Client: How does a small protein hold on to a site made of an exposed strand and neighbouring helices, where backbone groups need hydrogen-bond partners and greasy side chains lie among charged ones? The target is a Nudix hydrolase domain-containing protein from Hyphomicrobiales.

Target sequence: MLETVSALFLRADGRVLLGLRASWKRAWADHWDAIGGRVEAGEGLDEALLRECREEVGLAPLTYRLMLSAEERFPERNGAALHHIYVVSGWEGGEAENLSDEHVRIGWFSLDEMAALPNLTVPDLIAVVREYAAA

Starting minibinder: MPTRRVIFHVSERRRRGDDVSALSPEDAFAVDVPADLTLAEAVRVIFRRHPEARRADRRLARR

Predicted complex (target, then binder):
């Protein structure tokens, strides 16, 4: 089964890094989503996380936690998958940069700003951050 | 009615280079829920069925 990793970079001020998915993406085009992508054959989850973050935004996670894994909600539409969602609380690489053509742009959003986005992929991303903070 | 699996992980915060614990029963709690449940609702189901998961998660977060 296809697996993905998603990185919720959580800044000290409570903002989360999102990327606006490019118009050519088959699923969730033109929606804000966490940084991430597919796990490759022979790749571990943490290895995929580190690779995707470096490739897409130039950041190297240092401190992170796998919070939730969830099966794809719409498998007939988007294909069956298992999505692994991390919170990244520490990283290297300076300022995030939009280094991949997979996103039109990137930005930092508070939880309230995320909740107000009409085009956030899923509200579930907010829930992961809230569960992390409540711990 | 379609369902999906949701897994809550109770593990220590990892640093780059640590051994990755796979999804072991001791470090993870899973439910199959109606696909229309949000992750927040699914996590509440997990904690209702496995109250030890919430206690373990809160203890690890304090370390």
């Amino acid at each position: 089964m296809l697996e993905t990793v998603s990185a919720l970079f959580l800044r000290a001020d409570g903002r989360v890094l999102l990327g606006l998915r490019a118009s050519w993406k088959r699923a969730w085009a033109d929606h804000w989503d966490a940084i991430g992508g597919r796990v490759e054959a022979g790749e571990g989850l943490d290895e995929a996380l580190l690779r995707e973050c470096r490739e897409e935004v130039g950041l190297a996670p240092l401190t992170y936690r796998l919070m939730l894994s969830a099966e794809e909600r719409f498998p007939e539409r988007n294909g069956a998958a298992l999505h692994h969602i991390y919170v990244v609380s520490g990283w290297e690489g300076g300022e995030a940069e939009n280094l991949s053509d997979e996103h039109v742009r990137i930005g930092w959003f508070s939880l309230d700003e995320m909740a107000a986005l009409p085009n956030l992929t899923v509200p579930d991303l907010i829930a992961v951050v809230r569960e992390y903070a409540a711990a | 009615m379609p369902t999906r699996r949701v897994i809550f992980h109770v593990s220590e915060r990892r640093r780059r280079g640590d051994d990755v614990s796979a999804l072991s029963p001791e470090d993870a709690f899973a439910v199959d829920v109606p696909a229309d449940l949000t992750l927040a609702e699914a996590v509440r189901v997990i904690f209702r069925r496995h109250p030890e998961a919430r206690r373990a998660d809160r203890r690890l977060a304090r370390r």

Consultant: The starting design lays its first strand alongside the target's, from Leu62 to Glu71, while its helices reach the target's Asp124, Glu131 and Ala135. All structures and binding outcomes here are computed, not measured.

Client: The first trial is Arg16Gly. The binder's Arg16 touches the target's Leu50, pairs backbones with Leu62 and forms a salt bridge with Glu92. Is binding lost?

Consultant: No, it is predicted to be preserved. Gly16 only grazes the target's Tyr64, so the arginine's contacts seem dispensable, perhaps offset by a new salt bridge from binder Arg44 to target Glu131. The starting design stays.

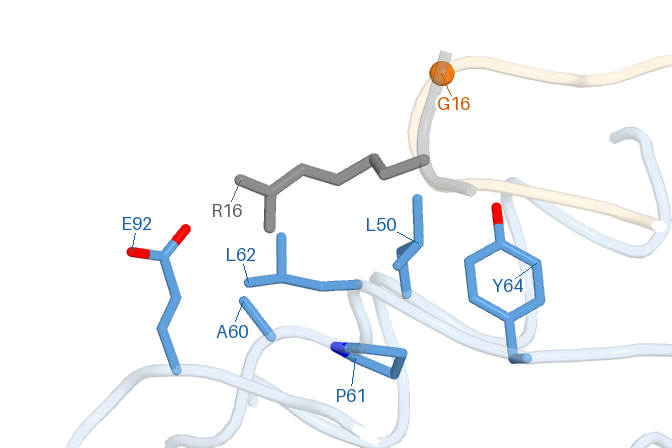
Arg16Gly near target Leu50, Leu62, Tyr64 and Glu92, with the old side chain gray, the new residue orange and target residues blue. The close-ups each come from a single predicted structure, whose polar contacts are dashed; the discussion ignores those that don't recur across predictions.

Client: Binder Arg13 rests on the target's Thr63, and binder Leu37 has no lasting contact. How does Arg13Tyr/Leu37Tyr compare with the start?

Consultant: It is predicted to bind more tightly and becomes the best design so far. Tyr13 lies against the target's Tyr64 and takes over the backbone bond to it from binder Arg14, which also loses its salt bridge to target Asp46. Binder Ser11 now pairs with target Leu66, and Tyr37 brushes target Arg73. This shifted strand pairing may explain the gain, though the mutations are not separated.

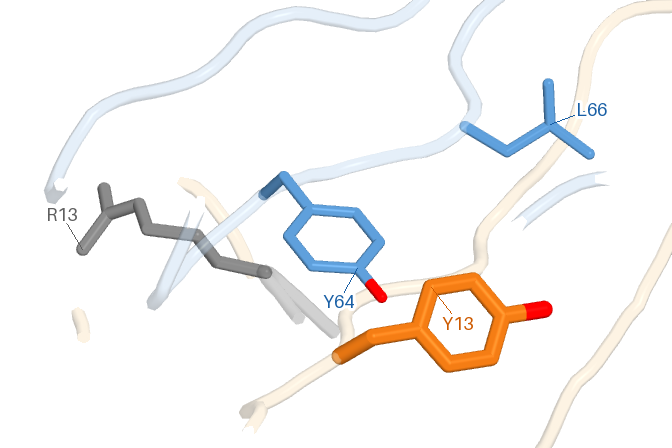
Arg13Tyr beside target Tyr64 and Leu66, with the old binder laid onto the new pose.

Client: Would Tyr13His, replacing the ring that lies on the target's Tyr64, tighten or loosen the grip?

Consultant: Loosen it greatly, by prediction. His13 hardly reaches the target's Tyr64 and Arg65, and the backbone bonds to Tyr64 and Leu66 disappear. A smaller, more polar ring apparently cannot support that pairing. Tyr13 stays.

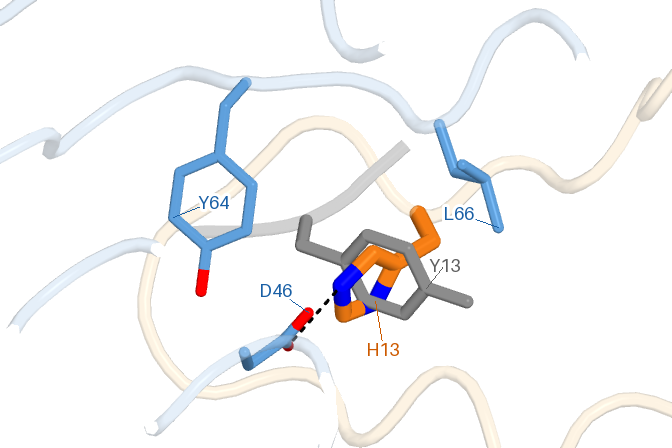
Tyr13His with target Asp46, Tyr64 and Leu66.

Client: Binder Ile7 pairs backbones with the target's Ser69 and leans on it. Could Ile7Val weaken the interaction?

Consultant: Unlikely; predicted binding stays similar. Val7 loses the packing but keeps the backbone bond, which is probably what matters. Ile7 is retained.

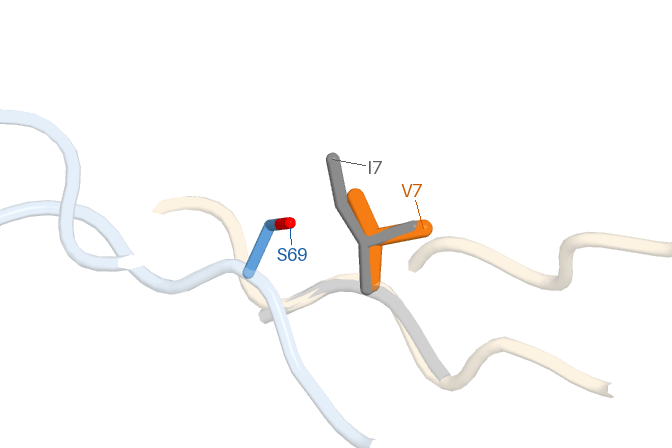
Ile7Val beside target Ser69.

Client: Binder Arg4 bonds to the backbone of target Glu71 and lies against the like-charged Arg73, while binder Glu12 rests on target Arg65. Is binding lost with Arg4Ser/Glu12Ala?

Consultant: Yes, predicted binding declines sharply, and the pair is dropped. Both short replacements make only glancing contact, and binder Arg14 reclaims the backbone bond to target Tyr64. Any relief from charge repulsion seems outweighed, but either mutation could be responsible.

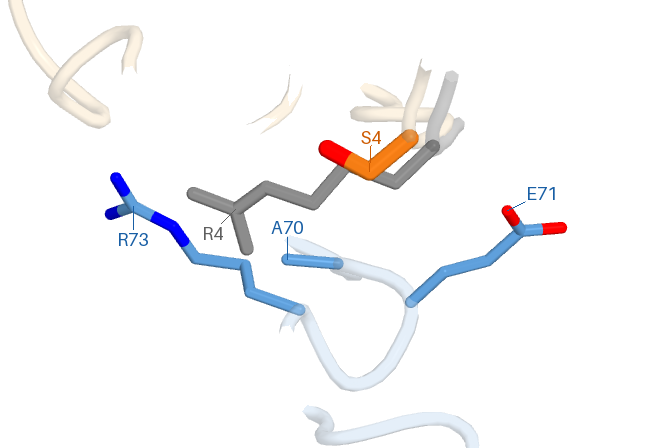
Arg4Ser with target Ala70, Glu71 and Arg73.

Client: Describe how Tyr13Leu, again replacing the ring on the target's Tyr64, compares with the best design so far.

Consultant: It binds far more weakly in the model and is set aside. Leu13 touches the target's Thr63 and Tyr64, but the backbone bond to Tyr64 reverts to binder Arg14. Hydrophobicity alone does not seem to hold the shifted pairing.

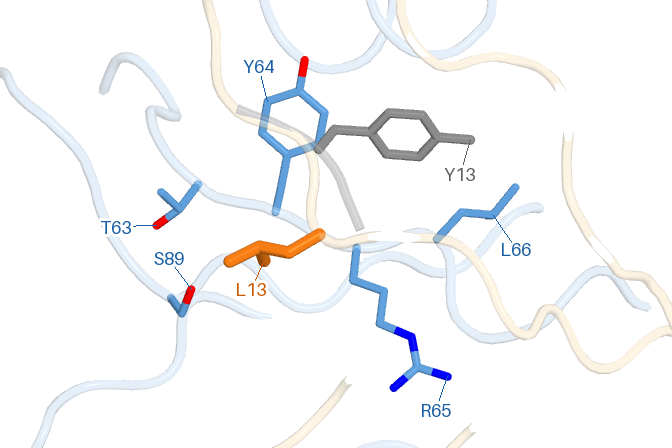
Tyr13Leu with target Thr63, Tyr64, Arg65 and Leu66.

Client: Ala61, in the binder's second helix, touches the target's Ala135. Would Ala61Met tighten or loosen the grip?

Consultant: Neither, the prediction suggests. Met61 also reaches the target's Tyr132, so there is room for a longer side chain, but no evident benefit. Ala61 remains.

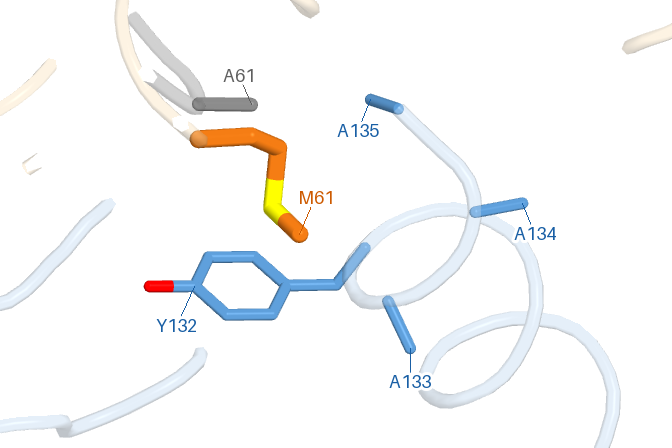
Ala61Met beside target Tyr132 and Ala135.

Client: Binder Phe8 sits on the target's Leu68, and binder Thr38, in a loop, skims target Asp124. Could Phe8Ile/Thr38Glu weaken the interaction?

Consultant: Yes, it is predicted to, so neither is kept. Ile8 still meets the target's Leu68, while Glu38 grazes Arg73, Pro123 and Asp124. A smaller hydrophobic surface or an acid near the aspartate could each be the cause.

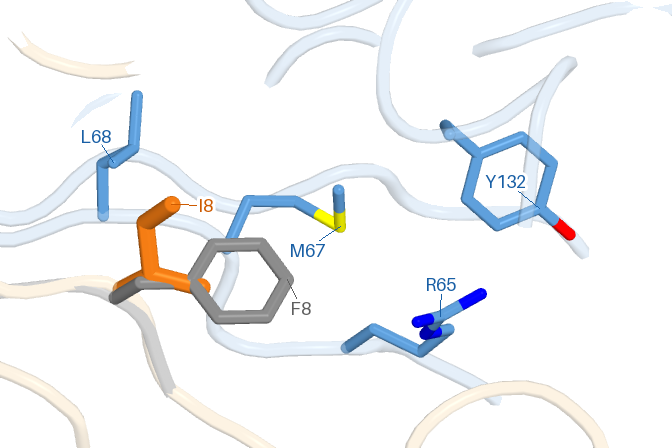
Phe8Ile with target Arg65, Met67, Leu68 and Tyr132.

Client: Binder His9 lies across the target's Leu66, Met67 and Leu68, pairs backbones with Met67 and hydrogen-bonds to Ser69. Is binding lost with His9Phe?

Consultant: Yes, modelled binding falls steeply. Phe9 keeps the packing and its own backbone bond, but its ring cannot hydrogen-bond to the target's Ser69, and pairing with Leu66 and Tyr64 fails further along. Histidine probably helps position the strand, and it stays.

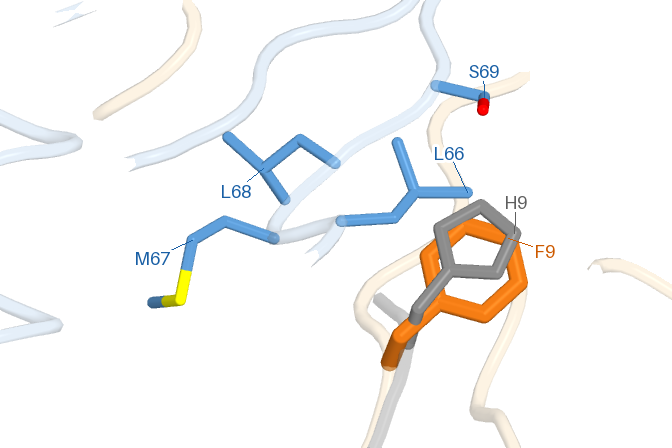
His9Phe against target Leu66, Met67, Leu68 and Ser69.

Client: How does Tyr13Thr, at the position paired with the target's Tyr64, compare with the best design so far?

Consultant: It is expected to bind more weakly and is discarded. Thr13 touches the target's Thr63 and Tyr64, and the starting pairing returns. Threonine suits strands, which may soften the loss relative to leucine or histidine, but none of them preserves the arrangement seen with tyrosine.

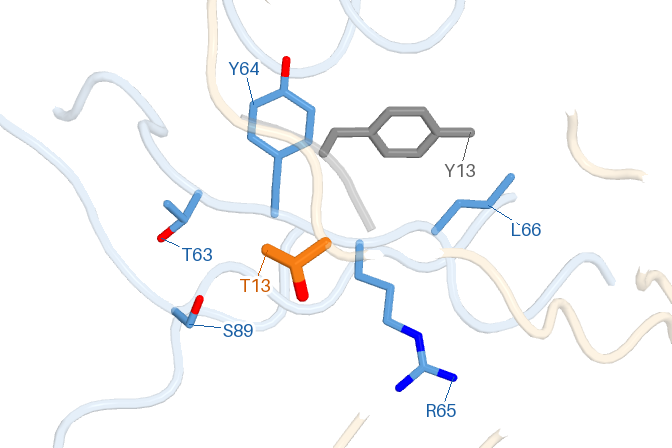
Tyr13Thr with target Thr63, Tyr64, Arg65 and Leu66.

Client: Binder Arg15 touches the target's Leu50, pairs with Leu62, and hydrogen-bonds to Tyr64 and the backbones of Asp46 and Pro61. Binder Val20 rests on that Asp46. Would Arg15Trp/Val20Tyr tighten or loosen the grip?

Consultant: Loosen it, according to the prediction, so both are left out. Trp15 pairs with and rests on the target's Leu62 but loses the other bonds. Tyr20 touches target Asp46 and Tyr64 and bonds to the Pro61 backbone. Together, the rings may be a poor substitute for arginine's far-reaching hydrogen-bond donors.

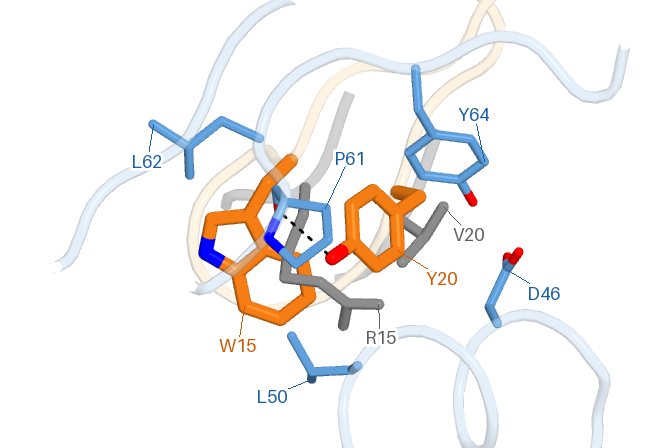
Arg15Trp/Val20Tyr with target Asp46, Leu50, Pro61, Leu62 and Tyr64.

Client: Binder Ser11 pairs backbones with the target's Leu66. Could Ser11Arg weaken the interaction?

Consultant: Unlikely; computed binding is about the same. Arg11 keeps that bond and adds no contact, suggesting the backbone does the work here. Ser11 is kept.

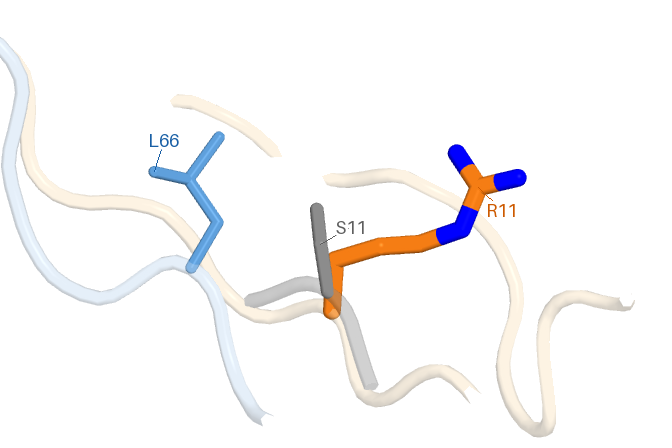
Ser11Arg beside target Leu66.

Client: Is binding lost with Phe8Asp, which replaces the ring on the target's Leu68?

Consultant: Yes, a large drop is predicted, and Phe8 stays. Asp8 still touches the target's Leu68, but pairing with Leu66 and Tyr64 is lost. Placing a charge against a greasy side chain probably costs hydration and unsettles the strand.

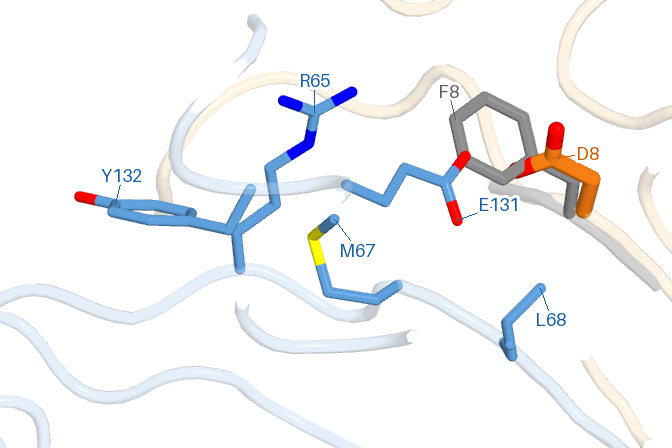
Phe8Asp with target Met67, Leu68, Glu131 and Tyr132.

Client: Binder Arg5 pairs with and rests on target Glu71, and binder His9 spans target Leu66 to Ser69. Describe how Arg5Ser/His9Lys compares with the best design so far.

Consultant: Its predicted binding is much weaker, so it is dropped. Ser5 keeps the contacts with the target's Glu71. Lys9 still pairs with target Met67 but loses Leu68 and the bond to Ser69, as phenylalanine lost that bond. That may matter again, though Ser5 could share the blame.

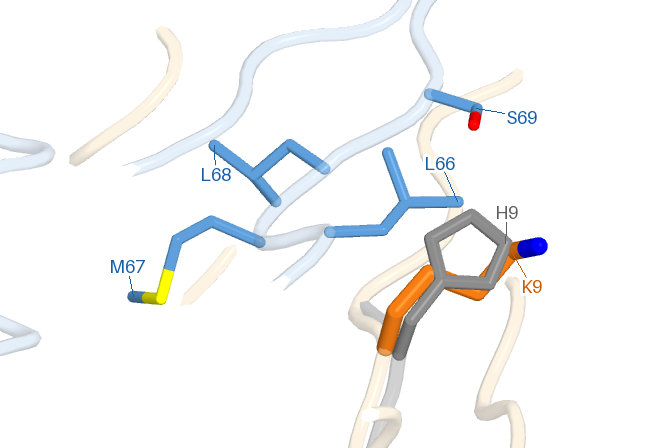
His9Lys with target Leu66, Met67, Leu68 and Ser69.

Client: Asp57, in the binder's second helix, forms a salt bridge with the target's Arg65. Would Asp57His tighten or loosen the grip?

Consultant: Tighten it, the model predicts, making this the best design so far. His57 hydrogen-bonds to the target's Arg65 and to both the side chain and backbone of Glu131, and packs against Glu131 and Ala135. Histidine can both donate and accept hydrogen bonds, so it likely suits this spot between opposite charges better than an acid does.

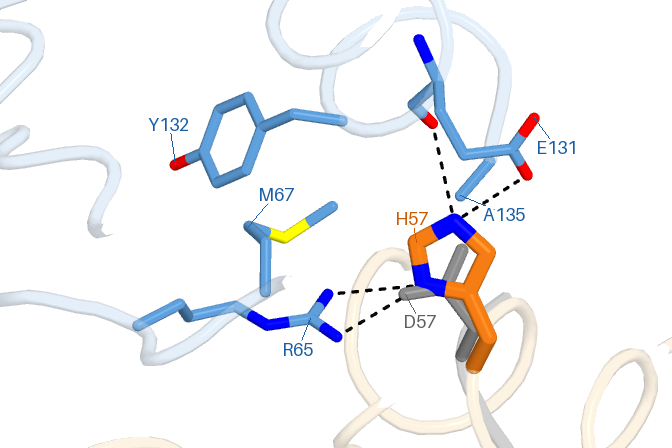
Asp57His among target Arg65, Glu131 and Ala135.

Client: Could Arg5Leu, at the position that pairs with and rests on the target's Glu71, weaken the interaction?

Consultant: Yes, predicted binding weakens greatly, and Arg5 stays. Leu5 keeps the same contacts, and only a distant bond from binder Arg15 to target Asp46 goes, so the contacts explain little. Losing a positive charge near the glutamate is one possibility, which would also apply to serine.

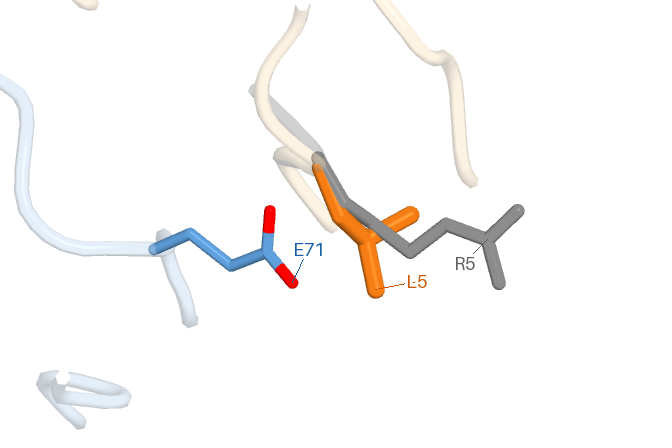
Arg5Leu beside target Glu71.

Client: Binder Ser11 pairs with target Leu66, and binder Leu60 lies against target Arg65. Is binding lost with Ser11Asn/Leu60Glu?

Consultant: Yes, it declines heavily in the prediction, and neither is adopted. Asn11's backbone bonds to the target's Arg65 instead, and Glu60 finds no stable partner despite its complementary charge. Binder Tyr13 loses its pairing with target Tyr64 and meets Arg65 and Tyr132. The strand appears to slip, though either mutation could cause that.

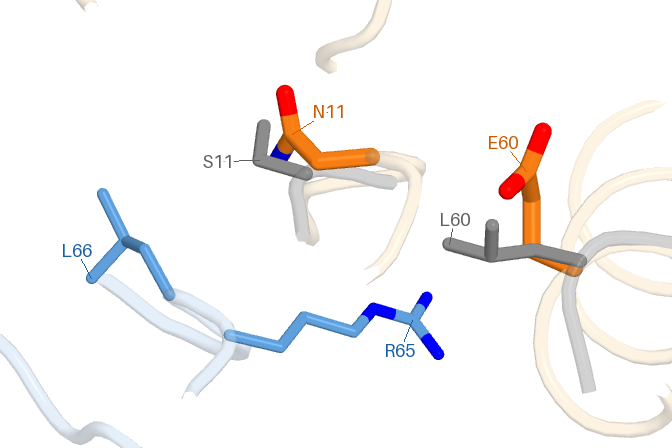
Ser11Asn/Leu60Glu with target Arg65 and Leu66.

Client: Which design is best overall?

Consultant: The one carrying Arg13Tyr/Leu37Tyr/Asp57His. It is predicted to bind far better than the start, with a confidently modelled interface.

Final sequence: MPTRRVIFHVSEYRRRGDDVSALSPEDAFAVDVPADYTLAEAVRVIFRRHPEARRAHRRLARR

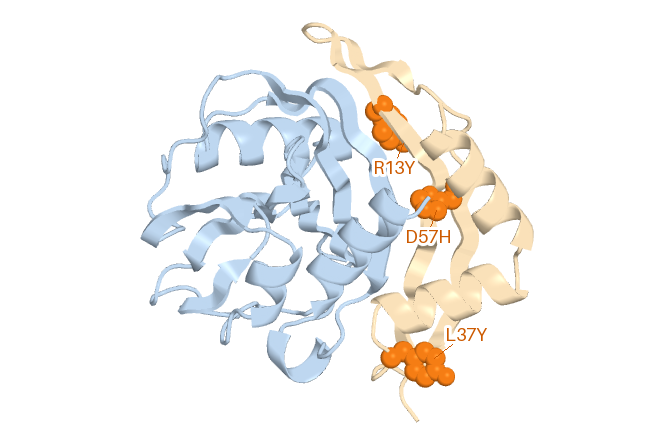
The whole final complex, with the target pale blue, the binder pale orange and the side chains that differ from the start as orange spheres.

Client: What does this target want from a binder?

Consultant: The predictions favor a strand whose positions 5, 7, 9, 11, 13 and 15 pair with the target's Glu71, Ser69, Met67, Leu66, Tyr64 and Leu62, respectively. On the binder, they favor tyrosine at 13, a polar histidine ring at 9, a hydrophobic residue such as phenylalanine at 8, and arginine at 5. Histidine at 57 links the target's Arg65 and Glu131, while binder Leu39 and Val43 help cover target Leu68.

Binder Arg4, Glu12, Arg15 and Leu60 look worth keeping, although each was changed only alongside another mutation, and Tyr37's own contribution is unknown. Valine at 7, arginine at 11 and methionine at 61 appear tolerated. The predictions argue against an acid at 8, phenylalanine at 9, leucine at 5, smaller residues at 13, and changes that disturb the strand pairing at the target's Tyr64 and Leu66.